The target was the GAE domain of probable ADP-ribosylation factor-binding protein C1F3.05 from Schizosaccharomyces pombe.

Target sequence: TNSSLTSILQSDSLMISTQLTSVQKSSGFASYSVQFSNCSLTWPVSEVVFQVAVVKSLKLQLLPHTGDAIIAPGKQNAAHEIMNITNIPADASDLRIRWRVQWIIGTDHRVEQGESHLPL

Starting antibody Fv, numbered sequentially along each chain: VH: QVQLVQSGAEVKKPGASVKVSCKAFGYTFTSHRIHWVRQAPGQGLEWVGWILPLYGITNYAQKFQGRVTMTRDTSISTAYMELSRLRSDDTAVYYCARREYSSSNGSDSWYWGQGTMVTVSS VL: DIQMTQSPSSVSASVGDRVTIACRASQSINFLLNWYQQRPGKAPQLLIYAASNLQSGVPSRFSGSGSGTDFTLTINSLQPEDFATYYCQQLRRDPLTFGGGTKLEIK

A model of the two together, with the target as the first chain:
């Protein structure tokens, strides 16, 4: 399988991971599952907003959020998004993404941003 | 389609309480916060607080702490805001609003109720 | 609490003009700022979210910029329907405070 997970965010509440689910090198296409978990045992996670960008030579489409709108305390892999990237050069070995995310844990608003390299 | 329908206008005397309702349609009521925002005549918008209906968790602006109570009845998909010890400067239109953000659709959809005028006069 | 200072409080302008409205937060709110348009007797309508993202269905003459504490809404080539009141709102921390508003009036 190509089931290895790439950690995007580890925090005291929201955790985000990605997993390559499909690649078609001849058409420059890759698809990733983005997975959302709540590692707080006390408070729910809500209002997760995940935004992603790639370099201008690539195209990115983030499909609608599915699963839990409110992630119960301690619940893993409770919500998902599908991330499709096209125009991938044949010689690419990974994909750089820039991301930002906001969420609420209990009554606290959180914001994070960063860069990650997704395996191909 | 998402819709929030609020209770009708109220006229109250100073010192009384008012309870405004906000009935939700078109989505799973418990899945999103309901925000309450007010606007005095000719004035700007003022955030009052929110409730997360699934858990009953609330947070209020400090200005209203001790005077506002937000509740819900999940069986009828309705949120409530009760404001006590009313003063003339509580005269305002009170809105409920629900936020839905979709990065895939490039939207941050705020669904506002129609507003409830509360008039406090002696 | 995070105070949102919005300027100017009013602007008089003509159809076709370019208008810039500023919003300043008393502490960093990162990119967590929304802009709203409100017409008389109506609930506010979202224009811009996360400082610079155009809400679906909003004309491209509206744009937003800024991060941290200083933010700008720009309206290029004003149309008759743009004469309204505009508010910013920070979404970084409760209370989710609004700016004082900018009333845009026809000259």
């Amino acid at each position: 399988t190509n089931s290895s997970l790439t950690s995007i965010l580890q925090s005291d509440s929201l955790m985000i991971s990605t997993q390559l689910t499909s690649v078609q090198k001849s058409s420059g296409f890759a698809s990733y599952s983005v997975q959302f978990s709540n590692c707080s045992l006390t408070w729910p996670v809500s209002e997760v907003v995940f935004q992603v960008a790639v370099v201008k030579s690539l195209k990115l489409q983030l499909l609608p959020h599915t699963g839990d709108a409110i992630i119960a305390p301690g619940k893993q892999n409770a919500a998902h998004e599908i991330m499709n990237i096209t125009n991938i050069p044949a010689d690419a070995s990974d994909l750089r993404i820039r991301w930002r995310v906001q969420w609420i844990i209990g009554t606290d608003h959180r914001v994070e941003q960063g860069e990650s390299h997704l395996p191909l | 389609q998402v819709q929030l329908v609020q209770s009708g206008a109220e006229v109250k005397k100073p010192g009384a309480s008012v309870k405004v309702s906000c009935k939700a349609f078109g989505y799973t009521f418990t899945s999103h916060r309901i925000h309450w925002v007010r606007q005095a005549p000719g004035q700007g918008l003022e955030w009052v607080g929110w409730i997360l209906p699934l858990y009953g968790i609330t947070n209020y602006a400090q200005k209203f702490q001790g005077r506002v109570t937000m509740t819900r009845d999940t069986s009828i998909s309705t949120a409530y805001m009760e404001l006590s010890r009313l003063r003339s400067d509580d005269t305002a239109v009170y809105y409920c609003a629900r936020r839905e953000y979709s990065s895939s659709n490039g939207s941050d959809s705020w669904y506002w109720g129609q507003g409830t005028m509360v008039t406090v006069s002696s | 609490d995070i105070q949102m200072t919005q300027s100017p409080s009013s602007v008089s302008a003509s159809v076709g003009d370019r208008v810039t409205i500023a919003c300043r937060a008393s502490q960093s709110i990162n990119f967590l700022l929304n802009w709203y348009q409100q017409r008389p007797g109506k609930a506010p309508q979202l224009l811009i979210y996360a400082a610079s993202n155009l809400q679906s269905g909003v004309p491209s003459r509206f744009s937003g910029s800024g991060s941290g504490t200083d933010f700008t809404l720009t309206i290029n080539s004003l149309q008759p329907e743009d004469f309204a009141t505009y508010y910013c709102q920070q979404l970084r921390r409760d209370p989710l405070t609004f700016g004082g508003g900018t009333k845009l009036e026809i000259k």

All structures and shifts in binding described here were computed, with none measured.

The first mutant carried VH Y101->L in CDR-H3, where the tyrosine had rested on target V49 and Q51 and hydrogen-bonded to the latter. With this substitution, predicted binding got far worse, and the starting design remained the reference, the best design so far. Leucine met target V49 and Q102, while VH R99 lost its salt bridge to target E47. The lost polar contacts may have mattered in this background.

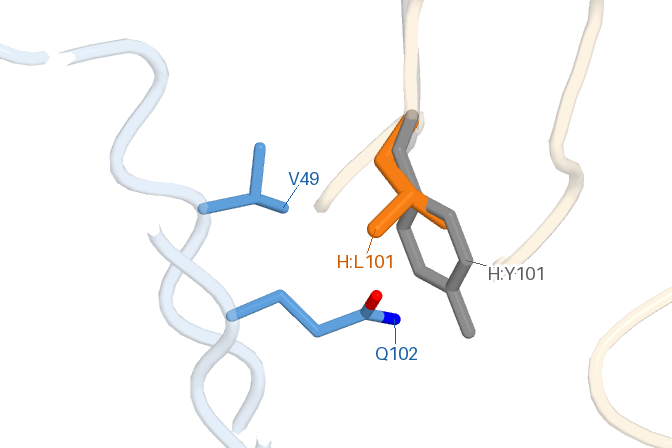
VH Y101->L near target V49 and Q102, with the old binder laid onto the new pose, the old side chain gray, the new one orange and target residues blue. Here and below, any dashes link polar atoms that lie close in one sampled model; the discussion ignores those that don't recur across predictions.

VH H35->N replaced a CDR-H1 histidine that only grazed target E47. Judged against the reference, the modelled hold was neither firmer nor looser, and the histidine stayed. Asparagine made no stable contact, suggesting that this position contributed little directly.

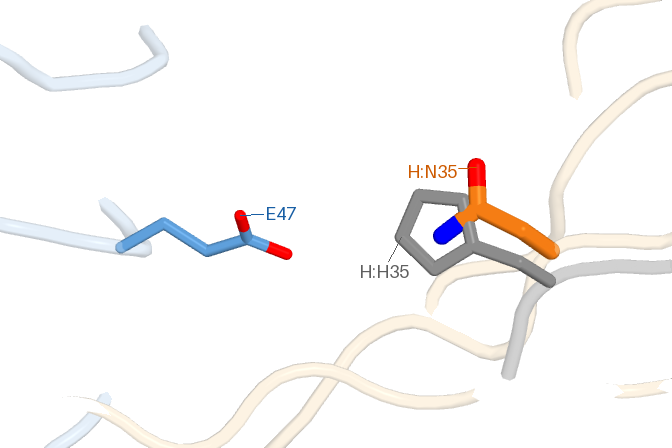
VH H35->N beside target E47.

VH S104->V changed a CDR-H3 serine lying against target L63 and P64. It left predicted binding essentially unaltered and was not kept. Valine touched the same two residues, so its extra hydrophobic bulk apparently bought nothing.

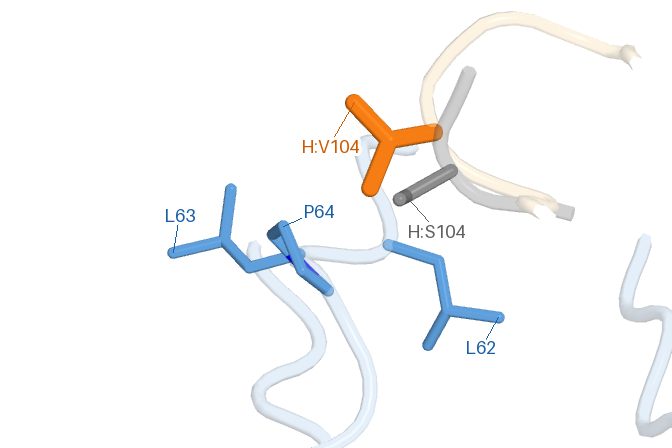
VH S104->V with target L62, L63 and P64.

The next mutant combined VH Y101->L and S104->A with VL L32->F. The original residues had contacted target V49 and Q51, L63 and P64, and Q102 and V111, respectively. The prediction was a binder probably looser than the reference, which stood. Leucine lay against target E47 and V49, alanine brushed L62 and P64, and phenylalanine kept its predecessor's partners. VL R92 lost its hydrogen bond to the target H109 backbone, a possible cost that could not be assigned to one substitution.

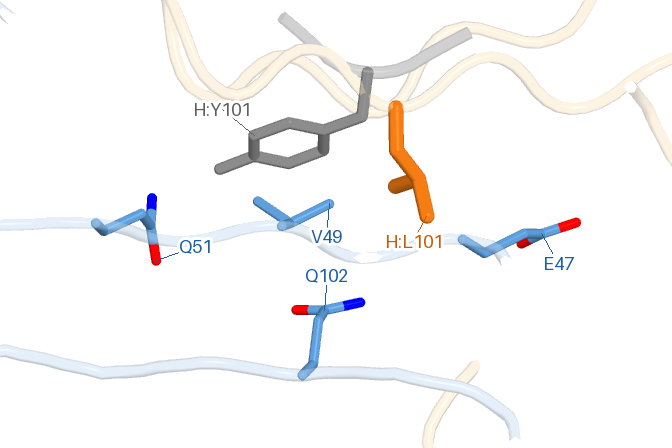
VH Y101->L among target E47, V49, Q51 and Q102.

VH S31->D, at a CDR-H1 serine skimming target A69 and I70, was paired with VL L32->F, at the CDR-L1 leucine on target Q102 and V111. For this pair, predicted binding got worse, and the mutant was dropped. Aspartate settled on target A69 and phenylalanine on H109 and V111, while VH lost contacts to target E47, G106 and T107. Both mutants bearing this phenylalanine had fared poorly, hinting that the larger ring disturbed the fit, though it was never tested alone.

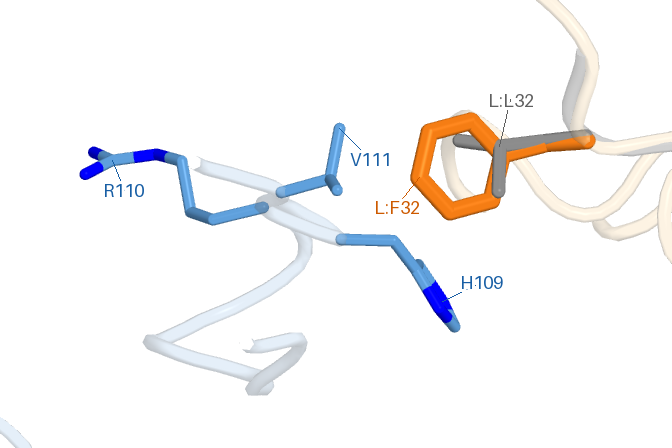
VL L32->F near target H109, R110 and V111, with the old binder laid onto the new pose.

VH S31->V and I57->V altered that same serine and a CDR-H2 isoleucine resting on target P44. Compared with the reference, the computed grip was about the same, and neither was retained. VH V31 engaged target A69 and I70, whereas VH V57 had no lasting contact, so a small packing gain may have offset a small loss.

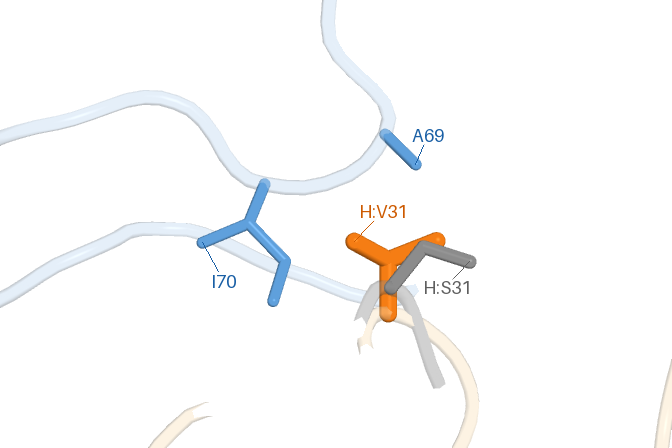
VH S31->V beside target A69 and I70.

VH S31->D, Y101->L and S104->A then came together, replacing the serine near target A69 and I70, the tyrosine on V49 and Q51, and the serine on L63 and P64. What they produced was tighter predicted binding, and this mutant became the reference. Aspartate contacted target A69, leucine V49 and alanine P64. These modest contacts did not explain the gain, but the contrast with leucine alone suggested that its effect depended on the accompanying residues.

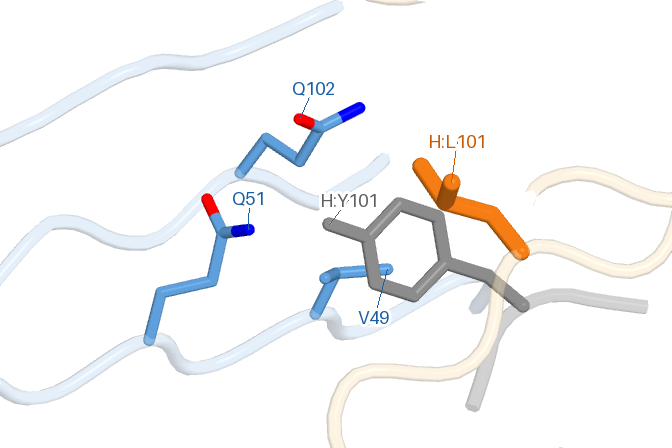
VH Y101->L with target V49, Q51 and Q102.

On this background, VL R92->H replaced a CDR-L3 arginine that hydrogen-bonded to the backbone of target H109. The mutant was expected to bind more loosely than the reference, so arginine stayed. Histidine made only glancing contact with that residue, perhaps because the shorter side chain could not support the bond.

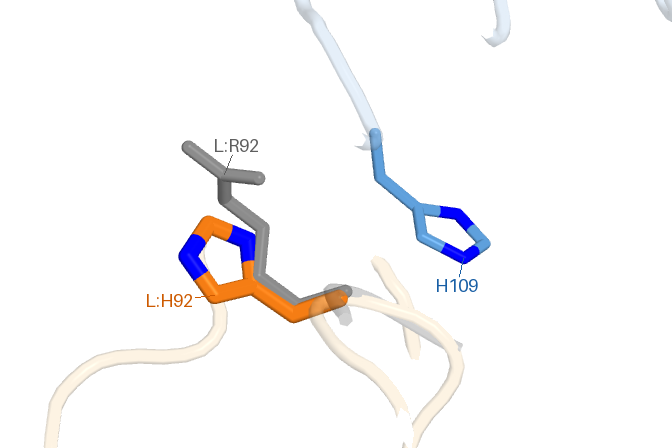
VL R92->H next to target H109.

VH L101->Y and A104->G changed the residues touching target V49 and P64, respectively. Here predicted binding stayed about where it was, as did the reference. Tyrosine contacted target V49 and hydrogen-bonded to E47, and glycine formed a main-chain hydrogen bond with target F50. The costs of burying polar groups and ordering a more flexible loop may have cancelled these gains.

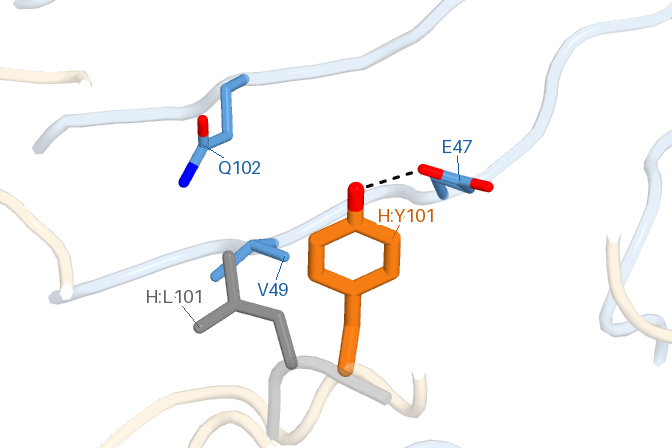
VH L101->Y among target E47, V49 and Q102.

VH L101->Y was also tried with VH N59->K in CDR-H2, where leucine had touched target V49 and asparagine T107. Against the reference, the modelled hold was no firmer and no looser, and both were set aside. Tyrosine remained on target V49, while lysine scarcely reached T107. With aspartate at VH 31, position 101 seemed to accept either leucine or tyrosine.

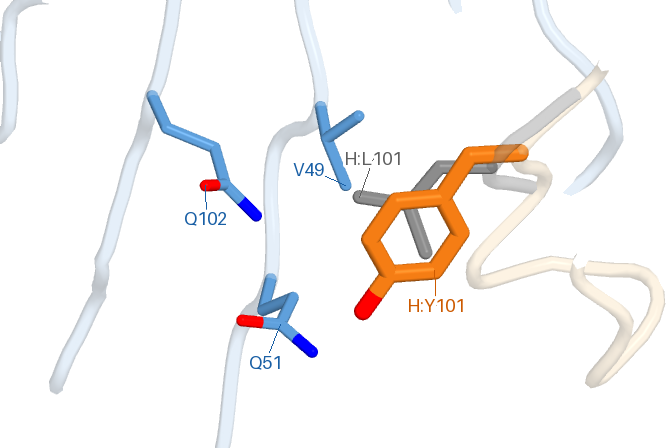
VH L101->Y with target V49, Q51 and Q102.

VL F31->Y added a hydroxyl to a CDR-L1 ring lying against target R100. It yielded much the same predicted binding and was not adopted. Tyrosine made the same contact, suggesting that the ring did the work.

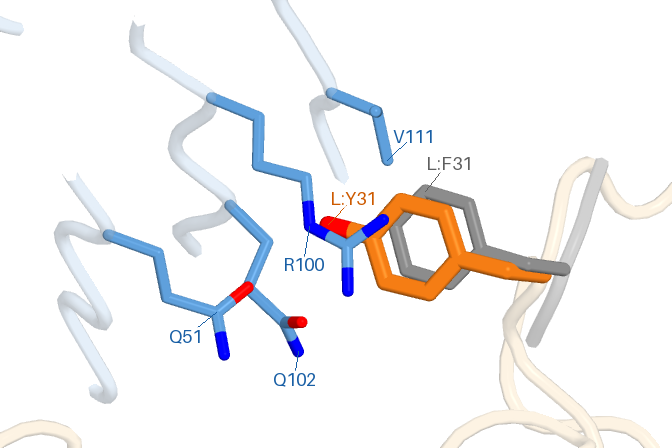
VL F31->Y near target Q51, R100, Q102 and V111.

VH D31->V, L54->I and Y55->V changed the aspartate on target A69 and two CDR-H2 residues on target I70, of which the tyrosine also covered P44. The prediction was a far looser binder than the reference, which was retained. No reliable pose emerged, so new contacts could not be read. Because valine at VH 31 had been tolerated earlier, the likelier culprits were the two beta-branched CDR-H2 replacements, one of which removed an aromatic ring.

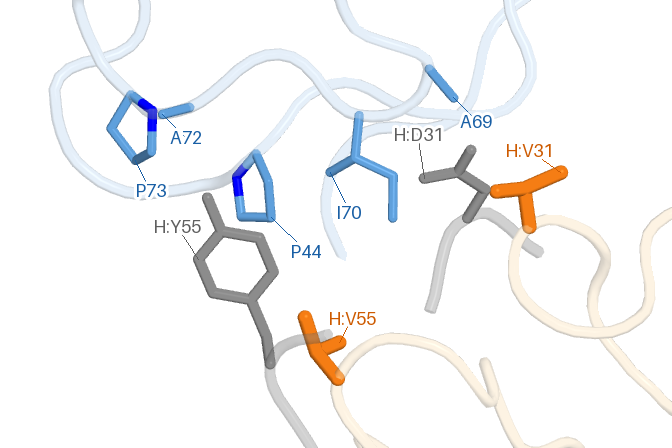
VH Y55->V and D31->V with target P44, A69, I70, A72 and P73.

VL L91->T replaced a CDR-L3 leucine that, in the reference, just brushed target H109. With threonine, predicted binding got slightly better, making this the new reference. Its own contact remained marginal, but VH L101 now reached target E47 and VL R93 reached target H109. The smaller side chain may have let the surrounding loops settle closer.

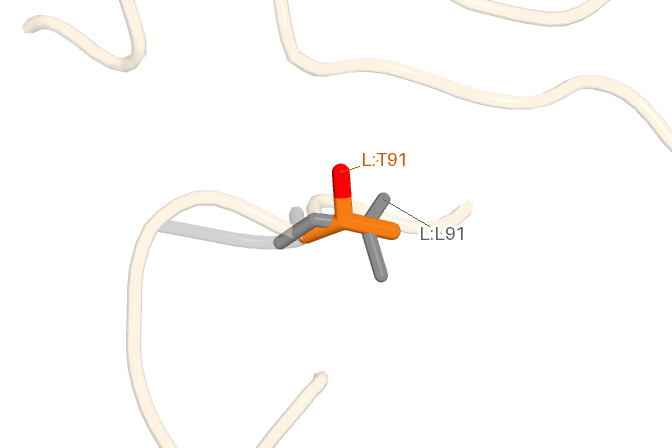
VL L91->T, with no target residue near enough to be drawn.

VH Y55->F and A104->T changed the tyrosine on target P44 and I70 and an alanine that by then only grazed target L62. Judged against the reference, the computed hold was firmer, and both were carried forward. Phenylalanine kept the tyrosine's partners and added target A72, while threonine had no persistent contact. VH R33 let go of target S46, E47 and I104, as VH H32 bonded to E47 and VH R99 engaged I104 and H109. A less polar ring plausibly suited this hydrophobic patch, although threonine could equally have acted by reshaping CDR-H3.

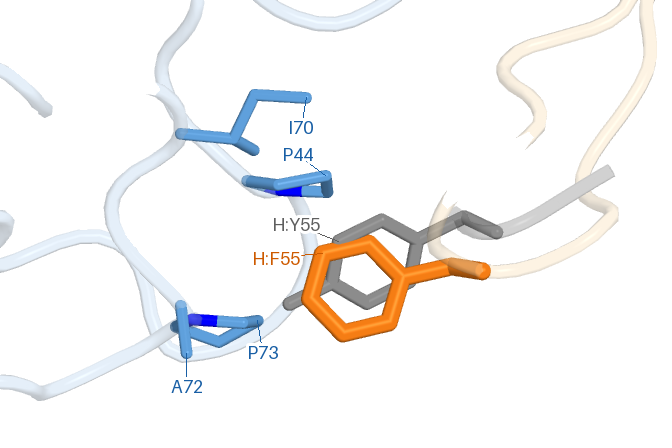
VH Y55->F against target P44, I70, A72 and P73.

That mutant was the best overall, with a confidently modelled interface and far better predicted binding than the start. It differed from the start by VH S31->D, Y55->F, Y101->L and S104->T, and VL L91->T.

Final sequence: VH: QVQLVQSGAEVKKPGASVKVSCKAFGYTFTDHRIHWVRQAPGQGLEWVGWILPLFGITNYAQKFQGRVTMTRDTSISTAYMELSRLRSDDTAVYYCARRELSSTNGSDSWYWGQGTMVTVSS VL: DIQMTQSPSSVSASVGDRVTIACRASQSINFLLNWYQQRPGKAPQLLIYAASNLQSGVPSRFSGSGSGTDFTLTINSLQPEDFATYYCQQTRRDPLTFGGGTKLEIK

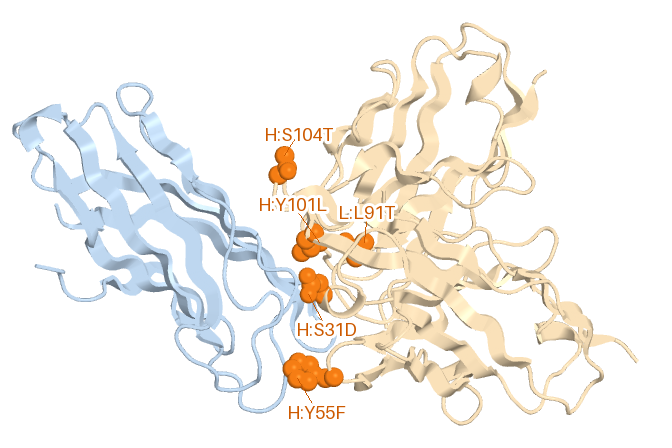
The final complex, with the target pale blue, the binder pale orange and side chains that differ from the start as orange spheres.

Taken together, the predictions favored hydrophobic cover for target P44, I70 and A72, supplied by VH L52, L54, I57 and an aromatic ring at 55, with VH D31 alongside on target A69. Around target E47, I104 and H109, the best model used VH H32 and R99 for hydrogen bonds and VH L101 for packing. In VL, the predictions favored an aromatic ring at 31 against target R100, leucine at 32 against target V111, arginine at 92 by the target H109 backbone and, slightly, threonine at 91.

They argued against histidine at VL 92, probably against phenylalanine at VL 32, and strongly against making VH 31, 54 and 55 beta-branched together. Leucine at VH 101 was best avoided as a lone substitution in the starting design, and was favored only in company with aspartate at VH 31 and alanine or threonine at VH 104.